Interviewer: The target is the gammaproteobacterial small ribosomal subunit protein uS8: MSMQDPISDMISRVKNAQSRGHKEVLFNSSKIKLGICKVLESKGYIKQVEVIGEKPKEEIKVILKYFEDAPVIKEFNRASKPGLRKYFSFDQIPLVKGGLGTAIMTTSKGIISSDQAKKEKLGGELICTVF

The starting design is a 94-residue minibinder: DAEEVRDRIYEFFEELHERIEREIERARTRREKRRLKRRLRRIFERLEEIFERIARIQREEGDSFLDEVFKDHPPGHMIVGIRNMLERFLDRLD

Predicted complex (target, then binder):
């Protein structure tokens, strides 16, 4: 699974680090992973994201966020997978938990939240959801 | 029962979302949009305050009913979601 789907691998690493109460987690950098993490940061699901190291071995460092010792991220799920892609027009992107959560999309303008996709009227592939 | 209360909380937010969508569609003038922004800020501040109070009750009293209601989404997690929801709607009105 993780060998052929690096996004699922990242999701698993984040969830595992949170279940152990870790302050941070590292994983190999990629454009898609960094884009997802920047959406997480802007939506308040993580404290900070940064790229460390030098090419070709850059890593992403995520500073995890907790409220009263509980993870701020409660759900973090892969939506599209290699071999089963899920595409939506901007007006059909599903709500996550009544709108409390966020869907993360790949669009022609990059990796953005569902809120931004609706505002810009951009459809695309649903990568993952977070709550 | 805790499961029923949990389901009604999600239903409340879904209904709130739909109502706000309709109000955004109806706000046509700059004055109407400005008025709607102020109202949304007030509504969401009240929602944050409610969940902050719930978090305090859980911490101070150790309420097993509230623990079951919020086991999947602790009150602090709800506050993050509430803030994100407000930000989205304010951006739509710009």
């Amino acid at each position: 699974m993780s060998m052929q789907d690096p996004i699922s691998d990242m999701i698993s690493r984040v969830k595992n680090a949170q279940s152990r109460g870790h302050k941070e987690v590292l994983f190999n950098s990629s454009k898609i992973k960094l884009g997802i993490c920047k959406v997480l940061e802007s939506k308040g699901y993580i404290k900070q994201v940064e790229v460390i190291g030098e090419k070709p071995k850059e890593e992403i460092k995520v500073i995890l966020k907790y409220f009263e010792d509980a993870p701020v991220i409660k759900e973090f799920n892969r939506a599209s997978k290699p071999g089963l892609r899920k595409y939506f027009s901007f007006d059909q992107i599903p709500l996550v938990k009544g709108g409390l959560g966020t869907a993360i999309m790949t669009t022609s303008k990059g990796i953005i939240s569902s809120d931004q996709a609706k505002k810009e009227k951009l459809g695309g592939e649903l990568i993952c959801t977070v709550f | 029962d805790a499961e029923e209360v949990r389901d009604r909380i999600y239903e409340f937010f879904e209904e709130l979302h739909e109502r706000i969508e309709r109000e955004i569609e109806r706000a046509r003038t700059r004055r109407e949009k400005r008025r709607l922004k102020r109202r949304l800020r007030r509504i969401f501040e009240r929602l944050e305050e409610i969940f902050e109070r719930i978090a305090r009750i859980q911490r101070e009293e150790g309420d097993s009913f509230l623990d079951e209601v919020f086991k999947d989404h602790p009150p602090g997690h709800m506050i993050v979601g509430i803030r994100n929801m407000l930000e989205r709607f304010l951006d739509r009105l710009d």

Where do they meet?

Designer: The binder's helix 1 lies against the target's Leu95 to Leu100 loop. Helix 4 and the loop before it reach the target's Lys43, Val72, Leu100, Asp115 and Phe131. All structures and outcomes here are computed predictions, with no assay behind them.

Interviewer: What does asparagine in place of Phe13 do?

Designer: It is predicted to diminish binding. Phe13, in helix 1, rests on the target's Leu100, and a small polar amide probably cannot cover that greasy surface. The mutant has no reliable docked position, so the starting sequence stays the working design.

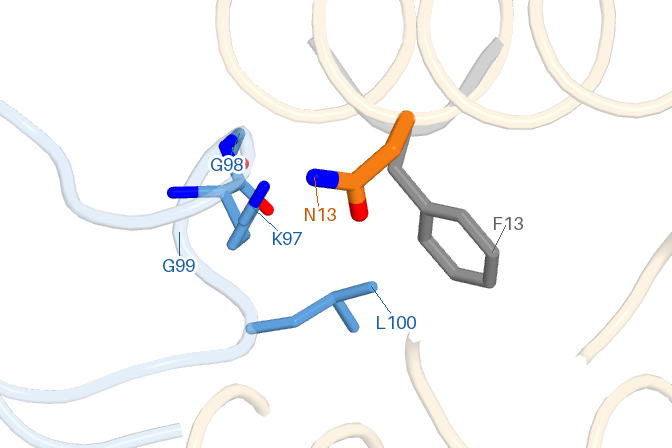
Asparagine in place of Phe13, overlaid on the earlier pose near target Leu100, with the old side chain gray, the new orange and target residues blue. The close-ups each come from a single predicted structure, whose polar contacts are dashed; only those that persist from model to model count as bonds in the text.

Interviewer: And leucine in place of Val80, in helix 4?

Designer: That ranks higher and becomes the working design. Valine only grazes the target's Val72, while leucine packs against it, apparently thanks to its longer reach.

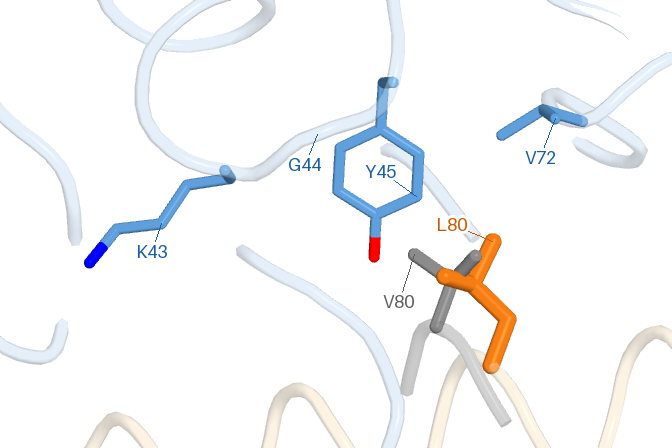
Leucine in place of Val80, near target Tyr45 and Val72.

Interviewer: Lysine in place of Gly81, with arginine in place of Leu86?

Designer: This helix 4 pair is predicted to boost binding, and both carry forward. Glycine hardly meets the target's Leu100 and Phe131; lysine lies against both and hydrogen-bonds to the target's Val72 backbone. Neither residue at 86 makes a lasting contact. Lysine is the likelier contributor, but its effect isn't isolated.

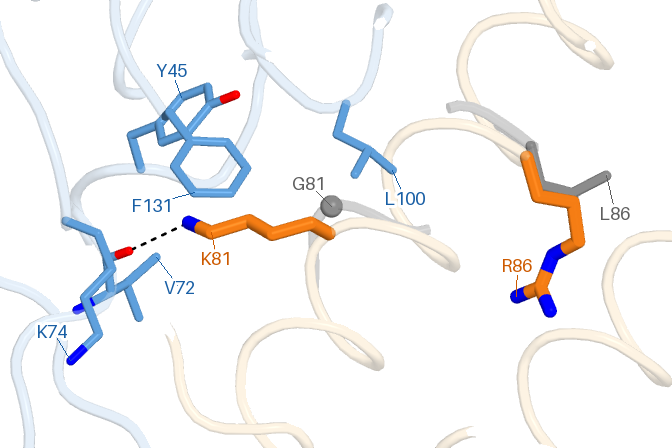
Lysine in place of Gly81 and arginine in place of Leu86, with target Val72, Leu100 and Phe131.

Interviewer: What about histidine in place of Met78 and alanine in place of Lys81?

Designer: The mutant scores below the working design. Alanine still touches the target's Leu100 and Phe131 but cannot make lysine's hydrogen bond. Position 78, also in helix 4, only skims the target either way. The missing bond may matter, though either replacement could be responsible.

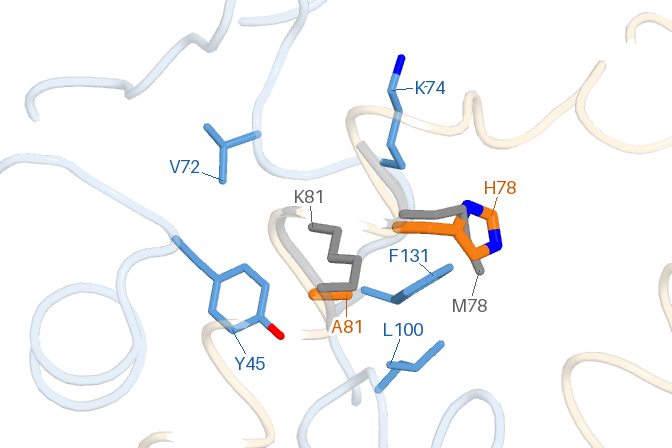
Histidine in place of Met78 and alanine in place of Lys81, with target Val72, Leu100 and Phe131.

Interviewer: Asparagine in place of Glu14, in helix 1?

Designer: It is predicted to be strongly deleterious. Glu14 packs against the target's Leu95 and shares a backbone hydrogen bond with its Gly98. Asparagine only brushes them. Being shorter and less suited to helices, it may unsettle the local backbone.

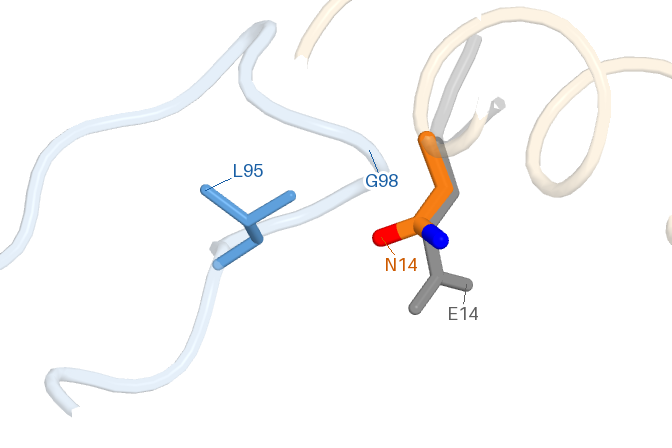
Asparagine in place of Glu14, near target Leu95 and Gly98.

Interviewer: Suppose that replacement comes with glutamine in place of Leu80?

Designer: The pair ranks far lower than the working design, with no dependable pose. Leu80 had nestled against the target's Phe67 and Val72, which may suit a polar amide less. But Asn14 alone already fares badly, so glutamine's share is unclear.

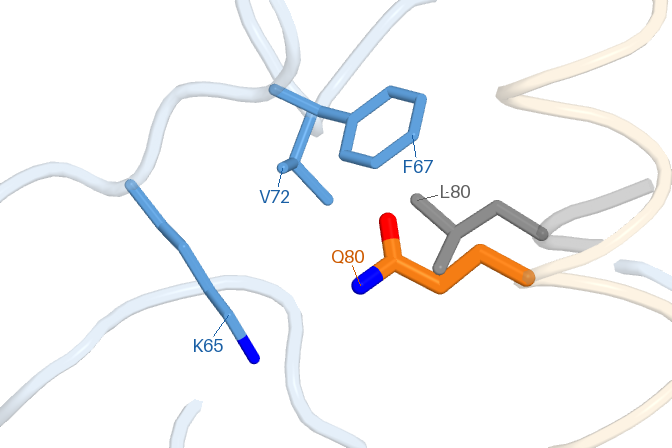
Glutamine in place of Leu80, near target Phe67 and Val72.

Interviewer: Glutamine in place of Asn84, plus methionine in place of Arg88?

Designer: Together they are predicted to destabilize the complex greatly. In helix 4, Asn84 hydrogen-bonds to the target's Lys43 backbone, which glutamine scarcely contacts. Methionine still touches the target's Asp115 but lacks arginine's salt bridge to it and hydrogen bonds to the target backbone from Gly99 to Gly101. Either polar loss could contribute.

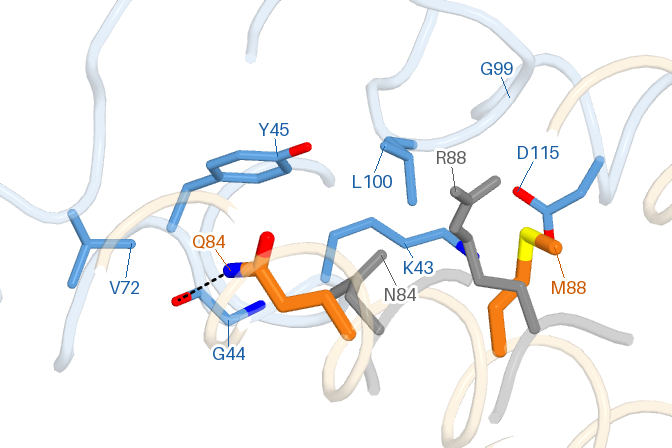
Glutamine in place of Asn84 and methionine in place of Arg88, with target Lys43, Leu100 and Asp115.

Interviewer: How does arginine in place of Glu14 fare?

Designer: It is predicted to be neutral, so Glu14 stays. Packing on the target's Leu95 goes, but the backbone bond to its Gly98 survives. Given asparagine's result, a long, helix-friendly residue seems to matter more than charge.

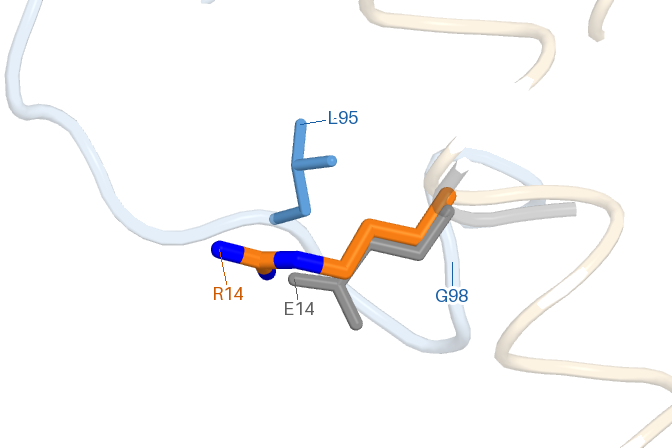
Arginine in place of Glu14, near target Leu95 and Gly98.

Interviewer: Aspartate in place of His73, in the binder's loop?

Designer: This scores above the working design and succeeds it. Both residues lie against the target's Lys74 and Phe131. Histidine's hydrogen bond to the target's Glu75 disappears, while the binder's Met78 regains contact with target Leu100. A negative charge may suit the neighboring lysine, though no salt bridge appears.

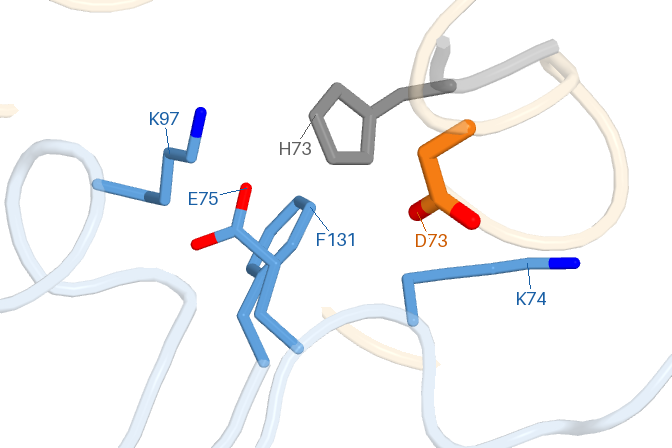
Aspartate in place of His73, near target Lys74, Glu75 and Phe131.

Interviewer: And arginine in place of Met78?

Designer: That ranks lower. Methionine sits on the target's Leu100, whereas arginine hardly reaches it, and the binder's Lys81 loses its hydrogen bond. This nonpolar patch probably prefers an uncharged partner.

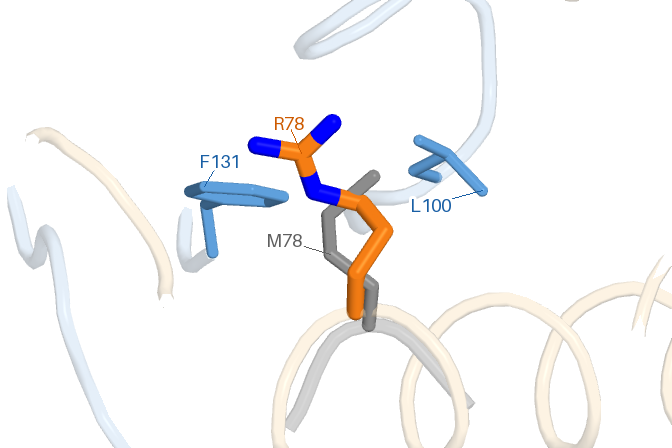
Arginine in place of Met78, near target Leu100 and Phe131.

Interviewer: Aspartate in place of Glu21, with asparagine in place of Arg88?

Designer: The combination is predicted to be beneficial, and both join the working design. Asp21, in helix 1, preserves the salt bridge to the target's Lys118. Asn88 gives up arginine's salt bridge and backbone bonds, but still touches the target's Asp115 and hydrogen-bonds to its Lys43. The binder's Arg92 also settles against target Lys118. Neither replacement gets sole credit, but arginine at 88 is evidently dispensable.

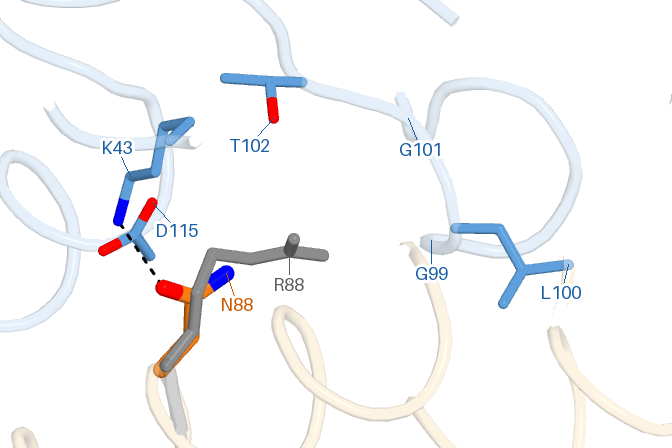
Asparagine in place of Arg88, near target Lys43 and Asp115.

Interviewer: Phenylalanine in place of Asp73, and valine in place of Leu80?

Designer: This mutant scores far below the working design. Phe73 touches the target's Lys74 and Phe131 as aspartate does, but Val80 falls short of its Phe67, echoing valine's earlier showing. The binder's Asp72 also loses a salt bridge to target Lys97. The two effects can't be separated.

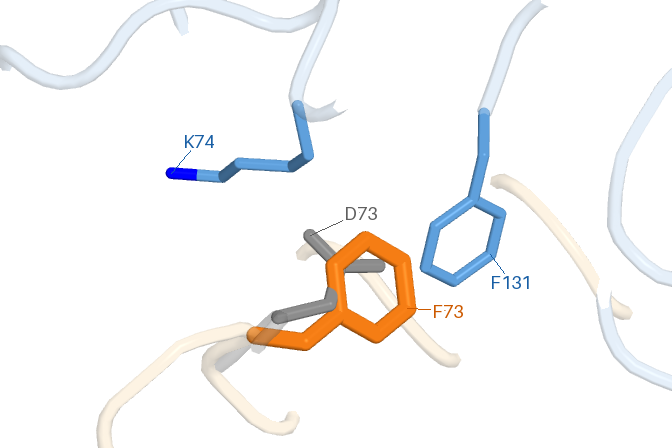
Phenylalanine in place of Asp73, near target Lys74 and Phe131.

Interviewer: What of serine in place of Lys81 and phenylalanine in place of Ile82?

Designer: They are predicted to diminish binding sharply. Serine retains the target's Leu100 but loses its Phe131 and the Val72 hydrogen bond. Next along helix 4, Phe82 merely grazes target Leu100, as isoleucine does. Shortening residue 81 is again a suspect, though the added bulk might also disturb the binder.

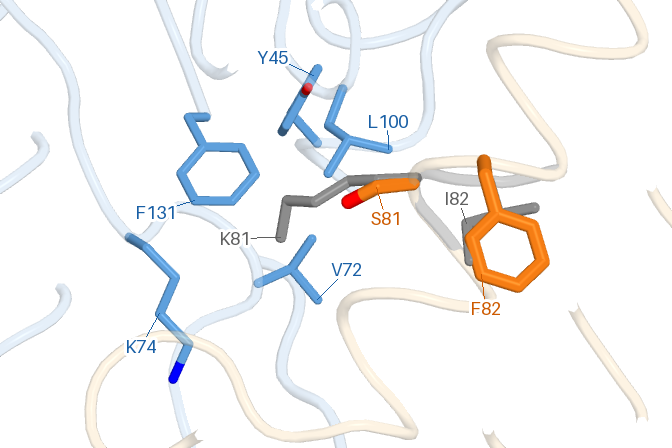
Serine in place of Lys81 and phenylalanine in place of Ile82, with target Val72, Leu100 and Phe131.

Interviewer: Arginine in place of Leu80?

Designer: It ranks about level, and Leu80 remains. Arginine leaves the target's Phe67 to lie on its Tyr45 and hydrogen-bond to its Lys43 backbone, while the binder's Lys81 and Asp91 lose hydrogen bonds. The gains and losses may cancel.

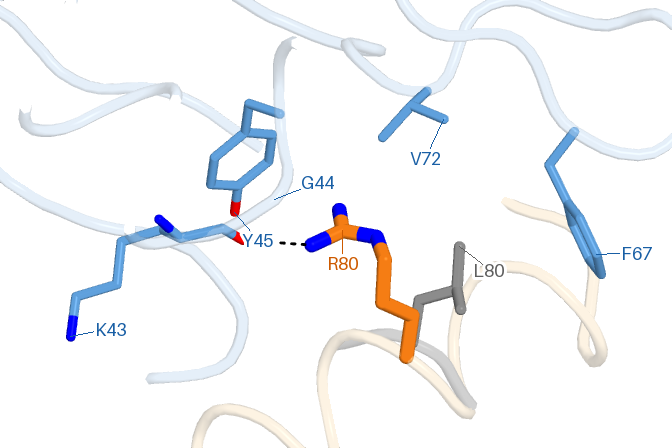
Arginine in place of Leu80, near target Lys43, Tyr45 and Phe67.

Interviewer: Leucine in place of Phe13?

Designer: That is predicted to destabilize the complex substantially. Both residues meet the target's Gly98 and Leu100, so direct contacts don't explain it. The binder's Asp72 salt bridge and Lys81 hydrogen bond vanish, suggesting that the ring helps seat the whole interface.

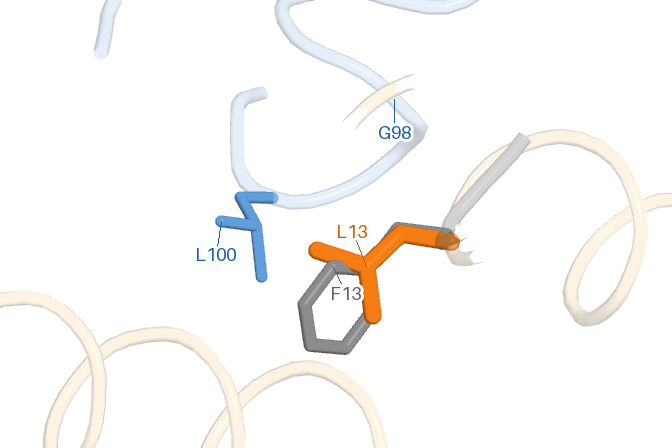
Leucine in place of Phe13, near target Gly98 and Leu100.

Interviewer: Serine in place of Tyr10, with valine in place of Asp72?

Designer: The pair ranks lower. Tyr10, in helix 1, covers the target's Lys97 and Leu100, while serine makes only glancing contacts. In the binder's loop, valine removes a like-charge approach to target Glu75, but also the salt bridge to target Lys97. Either loss might account for it.

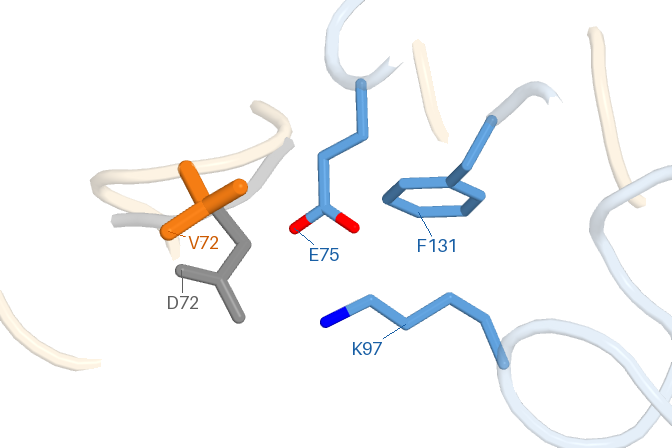
Valine in place of Asp72, near target Glu75, Lys97 and Phe131.

Interviewer: Which design is best overall?

Designer: The one carrying Asp21, Asp73, Leu80, Lys81, Arg86 and Asn88. It ranks far higher than the start, with a confidently predicted interface: DAEEVRDRIYEFFEELHERIDREIERARTRREKRRLKRRLRRIFERLEEIFERIARIQREEGDSFLDEVFKDDPPGHMILKIRNMRENFLDRLD

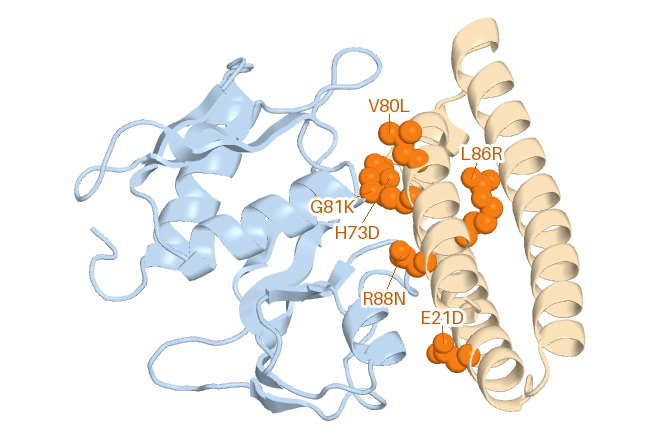
The final complex, with the target pale blue, the binder pale orange and side chains differing from the start as orange spheres.

Interviewer: So what does this target want from a binder?

Designer: The predictions favor covering the target's Leu100 with Phe13 and Met78, probably helped by Tyr10. Binder position 14 suits a long, helix-friendly residue, 80 needs leucine's or arginine's reach, and 73 favors aspartate over histidine.

On evidence from paired replacements, the predictions also favor Lys81 reaching the target's Val72 backbone, Asn84 and Asn88 bonding to its Lys43, and acidic residues at 21 and 72 facing its Lys118 and Lys97. They argue against asparagine or leucine at binder position 13, asparagine at 14, arginine at 78, and short side chains at 80 and probably 81.